# Designing a nanobody against a Pseudomonas DUF1652 protein

The target is a DUF1652 domain-containing protein from Pseudomonas, and the sequence used here may be just one domain of it. The site is a largely helical surface with adjoining loops, mixing hydrophobic, polar and charged side chains.

Target sequence: MFLSALELRNIIESSFLPRRCQCTLSPDMSMTVKVYADGETDQLDLVKTGIDAHQLNGCREINELIAVLRTDLQKHYTEPGHNQGLRKAF

The binder is a 122-residue nanobody (VHH) that starts as: QVQLQESGGGLVQAGGSLRLSCAASGTISKLDFVGWYRQAPGKERELVASIFGGGFTLYADSVKGRFTISRDNAKNTVYLQMNSLKPEDTAVYYCAVKRMGPGKSGRGFYYWGQGTQVTVSS

Structure prediction before any mutation:
């Protein structure tokens, strides 16, 4: 079963609603996911780069990615001053 | 333009079942993402289950095996069957549709229902 790039991006972005989430996919199949802070702001709560989209071929892989991203986002909220929570993971 | 109406919420004892319905006014295409979300008191709204494409489904780990999302295209309605309910499932449940814009930076349109309360007593 093959998902289009548009479908994959839609799934990932929708998983973080109501938070704004931007998922981009480069030509080499490297994915970046940005999750923004609540409200009308461009403040980022999470940036995850270097995700290998070749591995995102099914429900299990996509659910695992989403779980990792949610865990990383939760760690951001438990730190003091969470508004400075960009991780240097890229 | 899509309008969404949830129904089927209520009070239920732990171990019980409920079936939520999300009736849509307007066309939902197979490219639209349709999902059920929940917001418990003091928590952020989270995705619980979703259906897209030709019936491809995803579930949050906390509900996997207990909840089932399904779609009735003839009635333009999406369902969430919730079995083996736990007090931790208490939340307002929302239906949402996300439509991707054509060929661009991942921008899209979101349509939310008004929510239906599910309360699971111990």
């Amino acid at each position: 079963m093959f998902l289009s790039a548009l479908e994959l991006r839609n799934i990932i972005e929708s998983s973080f609603l109501p938070r704004r989430c931007q998922c981009t996919l480069s030509p080499d199949m490297s994915m970046t996911v940005k999750v923004y802070a609540d409200g009308e702001t461009d403040q980022l709560d999470l940036v995850k780069t270097g995700i290998d989209a070749h591995q995102l071929n099914g429900c299990r892989e996509i659910n695992e990615l989403i779980a990792v991203l949610r865990t990383d986002l939760q760690k951001h909220y438990t730190e003091p001053g969470h508004n400075q929570g960009l991780r240097k993971a890229f | 333009q899509v309008q969404l109406q949830e129904s089927g919420g209520g009070l239920v004892q732990a171990g019980g079942s409920l079936r939520l319905s999300c009736a849509a006014s307007g066309t939902i295409s197979k490219l639209d993402f349709v999902g059920w979300y929940r917001q418990a008191p003091g928590k952020e709204r989270e995705l619980v289950a979703s259906i897209f494409g030709g019936g491809f489904t995803l579930y949050a780990d906390s509900v996997k095996g207990r909840f089932t999302i399904s779609r009735d295209n003839a009635k333009n309605t999406v369902y969430l069957q919730m079995n083996s309910l736990k007090p931790e499932d208490t939340a307002v449940y929302y239906c949402a549709v996300k439509r991707m814009g054509p060929g661009k930076s991942g921008r899209g349109f979101y349509y939310w229902g008004q929510g239906t309360q599910v309360t699971v007593s111990s």

All structures and binding effects here come from computer modelling, and none are measured. Residues are numbered sequentially along each chain, not by an antibody scheme. Every edit is in the binder, and each variant is built on and compared with the baseline, meaning the best design so far. The starting nanobody, which the model cannot place reliably on the target, is the first baseline.

## The CDR loops and the helical face

The first variant combines F33V in CDR1, F52W and L58P in CDR2, and G106A in CDR3, and it ranks lower than the start. Neither design has a trustworthy binding mode, so there are no contacts to compare and no way to single out one edit. All four are dropped.

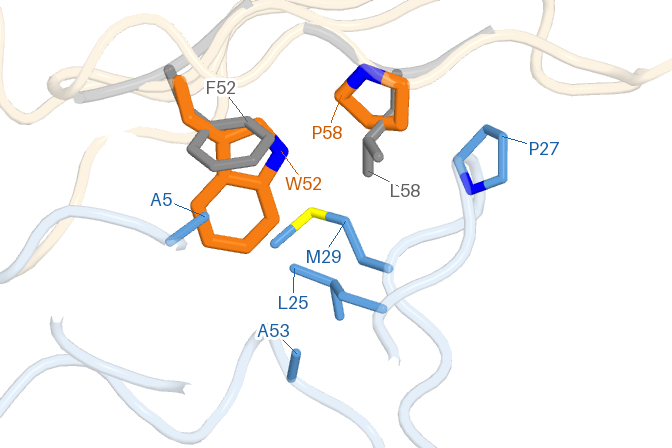
F52W and L58P, with the old binder laid onto the new pose near target A5, L25, P27, M29 and A53; old side chains are gray, new ones orange and target residues blue. Throughout, dashed lines are the polar contacts of just the one model drawn; only those that persist from model to model count as bonds in the text.

With F33I alone, the modelled interaction gets stronger. The nanobody now settles into a defined position, with I33 resting against target N10, I11 and S14. A compact, branched side chain plausibly fits this stretch of helix better than a phenyl ring, while still offering target I11 a hydrophobic partner. F33I enters the baseline.

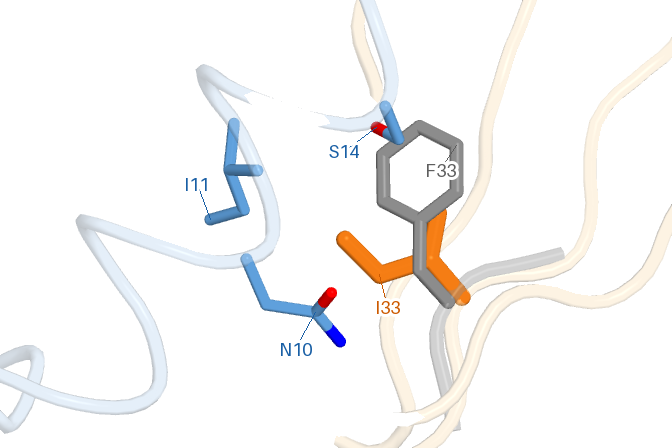
F33I beside target N10, I11 and S14.

Next come I33Y, F52S, K104R and G106N, which together leave the ranking about unchanged. Y33 covers the same target residues as I33, so a ring can be accommodated here, at least in this combination. Binder F52 lies against target E7 and I11, and its replacement S52 keeps the I11 contact while hydrogen bonding to E7.

Meanwhile the pose shifts, positions 104 and 106 lose their faint contacts, and binder K98 stops packing against target E13, S14 and L17. Gains and losses may be cancelling, and the baseline stays.

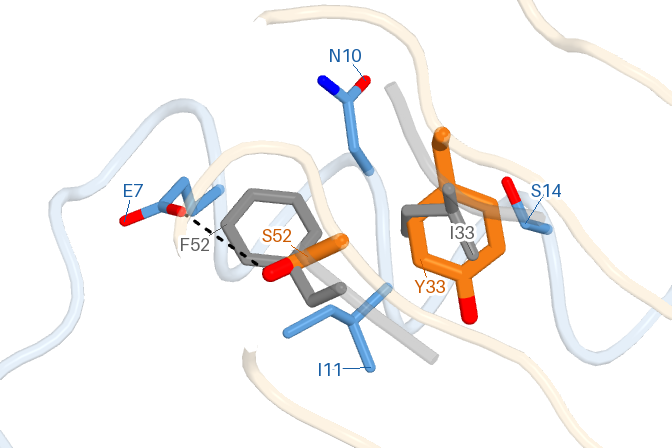
I33Y and F52S with target E7, N10, I11 and S14.

F56W in CDR2 plus M100I in CDR3 is predicted to be tolerated, with no real gain. Binder F56 sits in a hydrophobic patch made of target L3, I11, C59 and I62, whereas the larger W56 contacts G58 and C59. At position 100, methionine lies along target R9 and N10, and isoleucine along L6, E7 and N10. Both edits seem to trade one set of neighbours for another, and neither is kept.

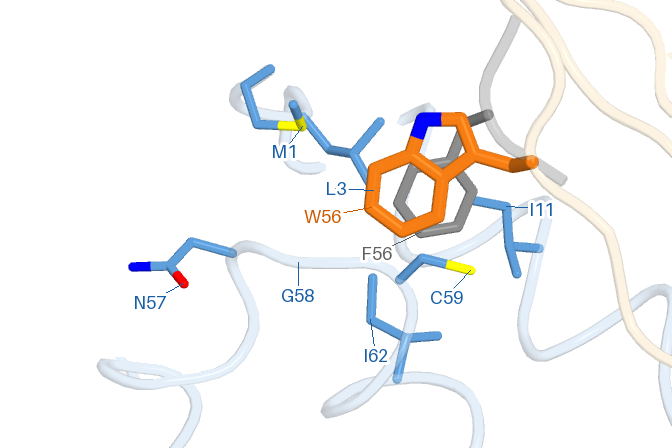
F56W among target M1, L3, I11, N57, G58, C59 and I62.

## CDR3 and the surface from R9 to Q22

Y110F makes a poorer predicted binder. In the baseline, Y110 leans on target L17, but the variant can no longer be placed with confidence. Phenylalanine keeps the ring and removes only the hydroxyl, so the L17 contact does not explain the loss. The hydroxyl might help organize CDR3 or keep that edge of the ring comfortable in water. Tyrosine stays.

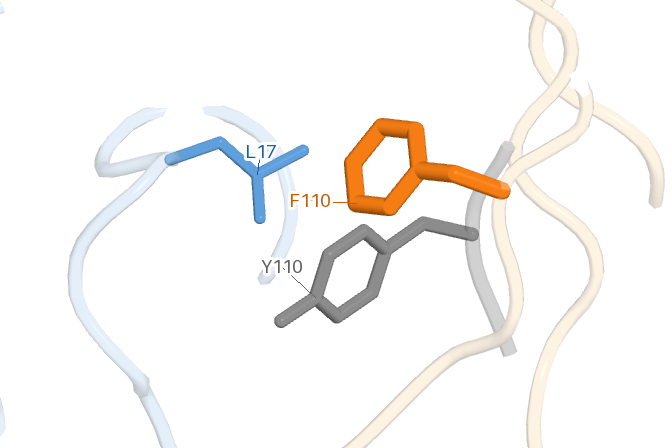
Y110F next to target L17.

G106L is predicted to destabilize the complex. Binder G106 only grazes target E13, C21 and Q22, and with leucine there the binding mode becomes uncertain. Glycine has no side chain and can adopt backbone angles that other residues find costly, so leucine may crowd the surface or reshape the loop. The edit is discarded.

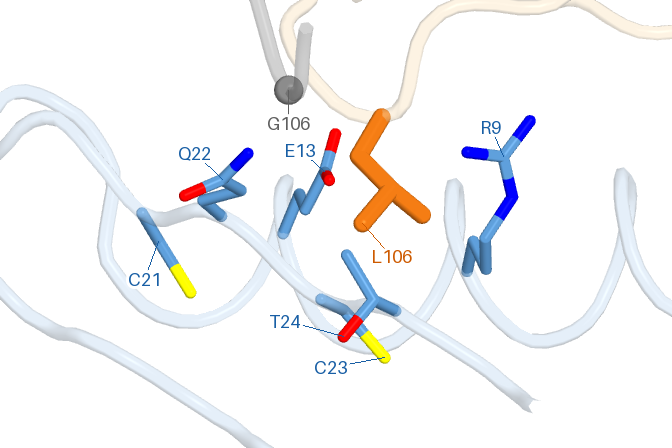
G106L, with the variant laid onto the earlier design's pose, near target R9, E13, C21, Q22, C23 and T24.

The combination of I33M, K98V, G103S and G106E ranks far lower, and the model loses its defined pose. Baseline K98 has a substantial role: it forms a salt bridge with target E13, hydrogen bonds to N10, and lies along E13, S14 and L17. Valine cannot make those polar interactions.

However, the variant also replaces I33, alters a glycine that skims target R9, and puts an acid at 106, which in the baseline is near the acidic target E13. Any of these could contribute, and none is carried forward.

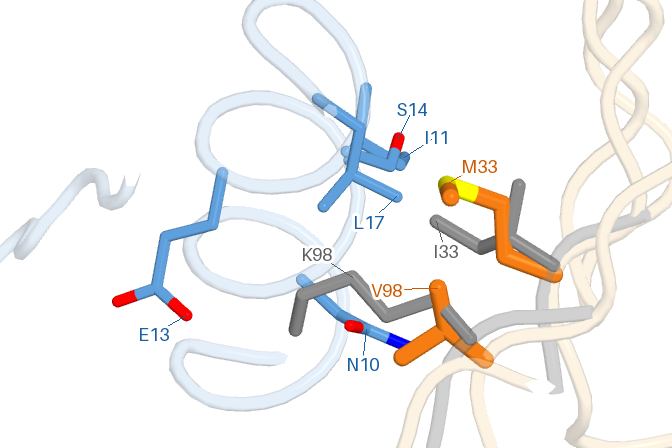
K98V and I33M, with the variant laid onto the earlier design's pose, beside target N10, I11, E13, S14 and L17.

Tested on its own, K104R makes little difference to predicted binding. The lysine brushes target R9 and Q22. The arginine gains a backbone hydrogen bond with Q22 but brings its positive charge close to that of R9, which may offset the benefit. The baseline keeps K104.

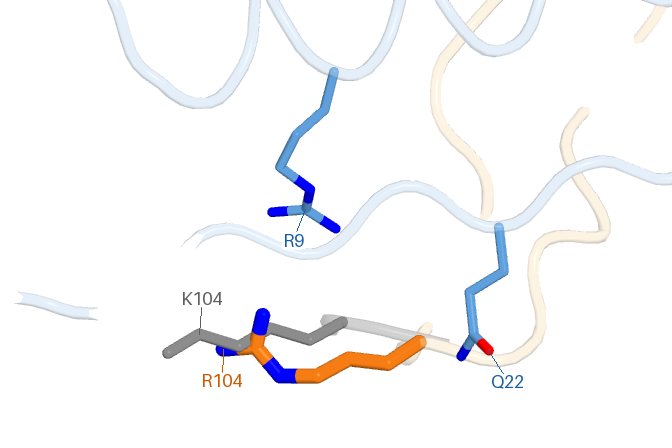
K104R with target R9 and Q22.

Y110W is predicted to be severely damaging. The tyrosine's contact with target L17 gives way to a complex with no dependable arrangement. Since both a smaller and a larger aromatic residue do worse, the position seems to need tyrosine's particular size and polarity more than a ring as such. Y110 is retained.

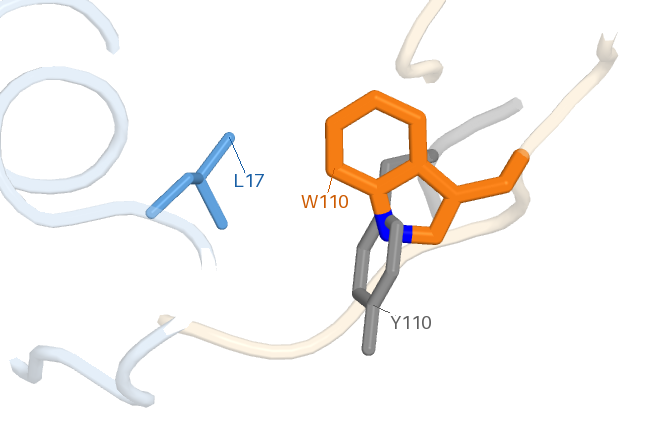
Y110W next to target L17.

For R107H, the ranking holds roughly level. Binder R107 lies against target R20, an awkward pairing of positive charges. Histidine loses both the packing and the likely repulsion, while neighbouring G106 gains a backbone hydrogen bond with target E13. The exchange appears about even and is not adopted.

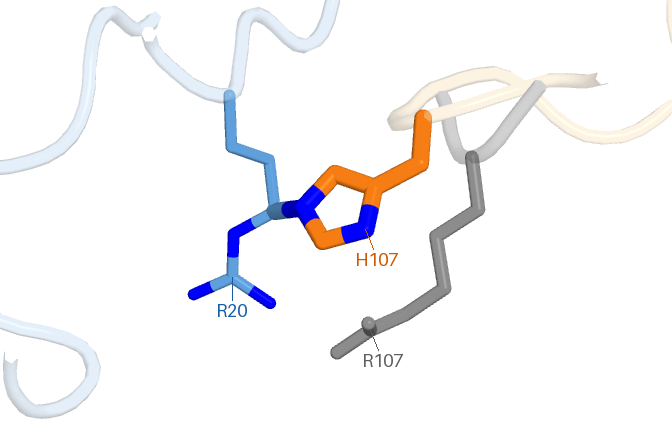
R107H near target R20.

When L31K in CDR1 is paired with K98G, the modelled interaction gets much weaker. No reliable pose remains. In the baseline, L31 hydrogen bonds through its backbone to target N10, a bond that lysine could in principle keep. Glycine at 98, though, removes the whole side chain that reaches target N10, E13, S14 and L17. That is a plausible cause, but the edits are not tested separately, and both are dropped.

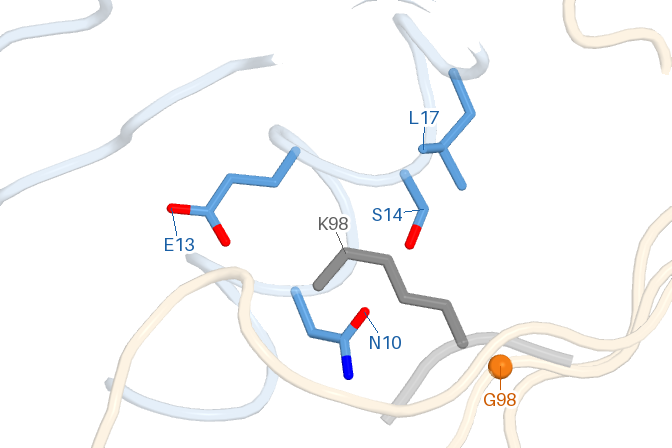
K98G with target N10, E13, S14 and L17.

## CDR2 and CDR3 around E7 and N63

Y59F in CDR2 is predicted to be neutral. Either ring makes only glancing contact with target N63, which suggests that this hydroxyl contributes little. The baseline keeps Y59.

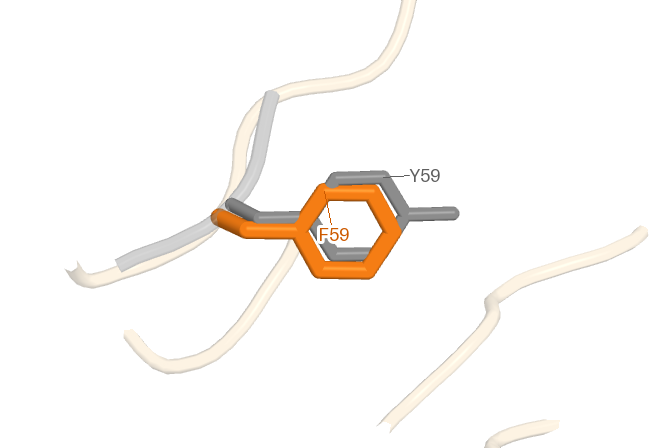
Y59F, with no target residue close enough to be drawn.

F52Y together with L58V gives a much better predicted binder. Y52 preserves the phenylalanine's packing against target E7 and I11 and adds a hydrogen bond to E7, whose carboxylate is a good acceptor for a hydroxyl. Binder L58 loosely skims target I11, S15, C59, I62, N63 and I66, whereas the shorter V58 sits firmly against N63 and I66.

Nearby, binder T57 and Y59 gain backbone hydrogen bonds with target N63, and framework E46 gains a salt bridge with target R70. The smaller residue at 58 may let this strand approach the helix more closely. The credit belongs to the pair, and both edits join the baseline.

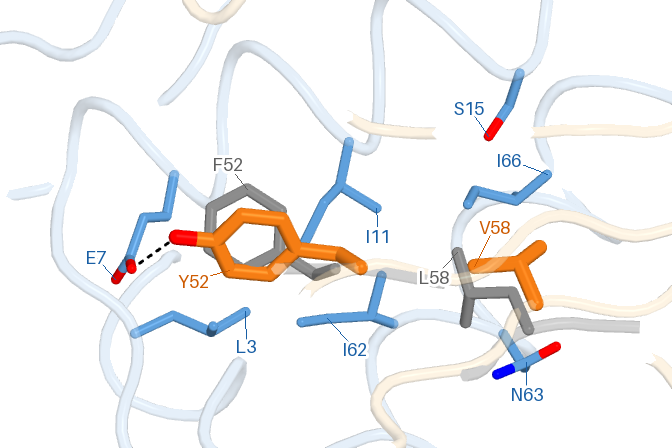
L58V and F52Y with target L3, E7, I11, S15, I62, N63 and I66.

G53K, K98V, P102K and G108P, made together, are predicted to be advantageous. G53 has no lasting contact, while K53 forms a salt bridge with target E7. V98 gives up the lysine's bonds to target N10 and E13 and only grazes S14 and L17. Position 102 loses a faint touch on target L6, position 108 stays clear of the target, and binder G103 loses a backbone hydrogen bond with target R9.

The new salt bridge is the most visible gain, though no variant isolates it. K98 is evidently dispensable in this setting, perhaps because CDR2 now holds the complex more securely. All four edits are carried forward.

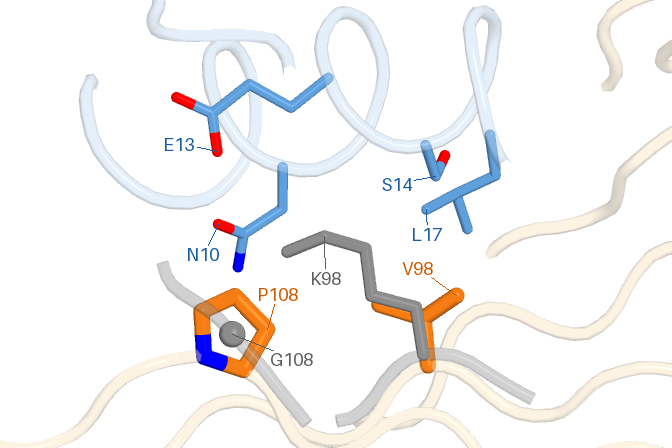
K98V and G108P with target N10, E13, S14 and L17.

G54N in CDR2 ranks far below this baseline. The glycine makes no persistent contact and the asparagine merely brushes target M1, so the contacts do not account for the drop. One possibility is that the turn carrying Y52, K53 and F56 depends on glycine's flexibility. G54 stays.

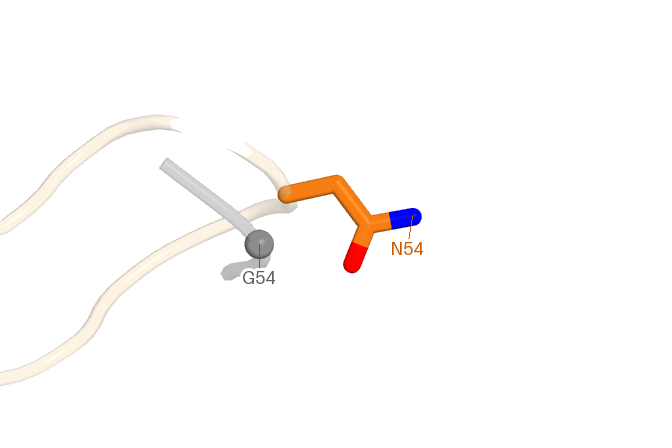
G54N, with no target residue close enough to be drawn.

R107G is predicted to stabilize the complex. In this baseline R107 no longer has a consistent partner on the target, and G107 has none either, so any explanation is indirect. Glycine might relax CDR3 beside the new P108, something the neutral histidine edit in an earlier baseline does not test. The edit is kept.

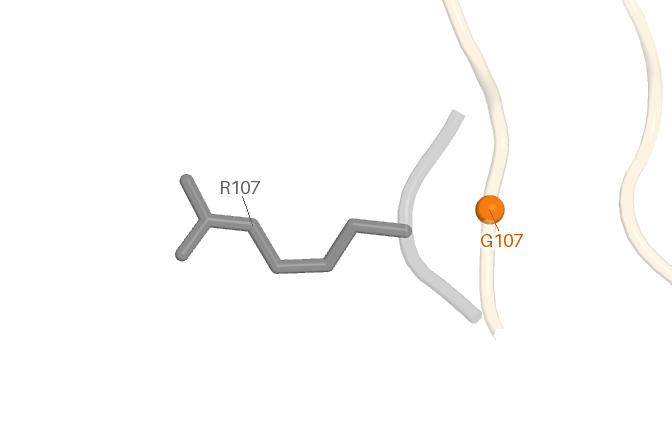
R107G, with no target residue close enough to be drawn.

D32N in CDR1 with T57I in CDR2 is a much poorer predicted binder. Position 32 stays off the target in both forms, and I57 keeps the backbone hydrogen bond with target N63. Binder V58 loses its packing against N63, while Y52 gains packing against target I11. This hints at a small repositioning of CDR2 but hardly explains so large a loss. Neither edit is kept.

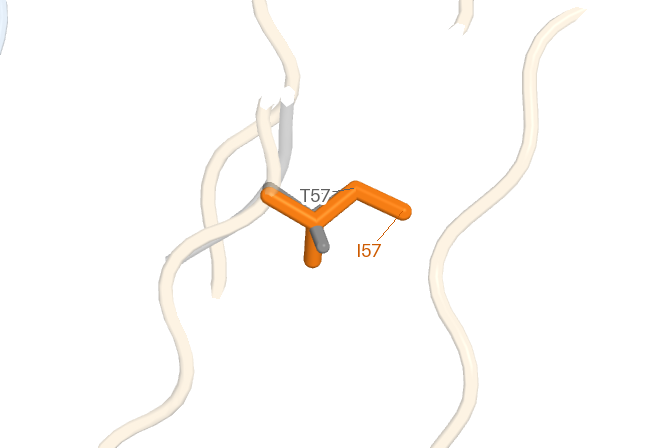
T57I, with no target residue close enough to be drawn.

## The whole interface

The best design carries F33I, F52Y, G53K, L58V, K98V, P102K, R107G and G108P. It ranks far higher than the start and has a confidently predicted interface.

Final sequence: QVQLQESGGGLVQAGGSLRLSCAASGTISKLDIVGWYRQAPGKERELVASIYKGGFTVYADSVKGRFTISRDNAKNTVYLQMNSLKPEDTAVYYCAVVRMGKGKSGGPFYYWGQGTQVTVSS

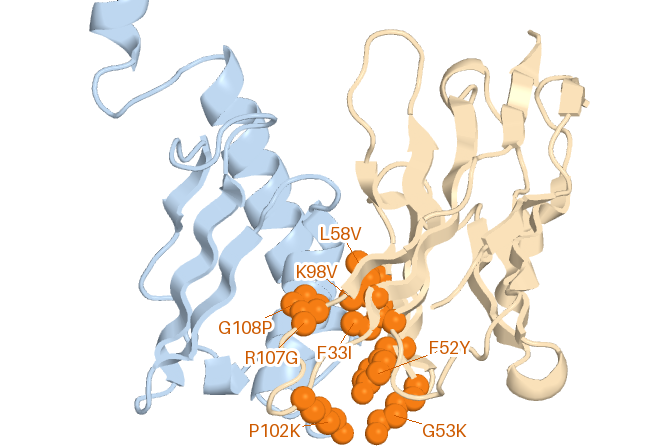
The final complex, with the target pale blue, the binder pale orange and side chains that differ from the start as orange spheres.

The predictions favor a binder that combines hydrophobic packing along the helices with polar partners for target E7. Binder I33 supplies a branched aliphatic side chain against target N10 and I11, and M100 lies along E7 and N10. Target E7 takes a hydrogen bond from Y52 and a salt bridge from K53. The ring of F56 covers the patch formed by target M1, L3, I11, G58, C59 and I62. A small hydrophobic V58 meets target N63 and I66, flanked by backbone hydrogen bonds from T57 and Y59 to N63.

The framework contributes too, though it is never edited. Binder Y37 hydrogen bonds to the backbone of target S14 and joins W112 and CDR3's Y110 around target L17. Binder L47 rests on target S15 and R45 on P18, while E44 pairs with target R19 despite lying near the like-charged D38.

The modelling favors tyrosine at 110 over phenylalanine or tryptophan, and glycine at 54, 106 and 107. It argues against asparagine at 54, leucine at 106 and the D32N and T57I pair. Replacing K98 is favored only in one combination that includes K53, with Y52 and V58 already in place, so that edit should be judged in its context.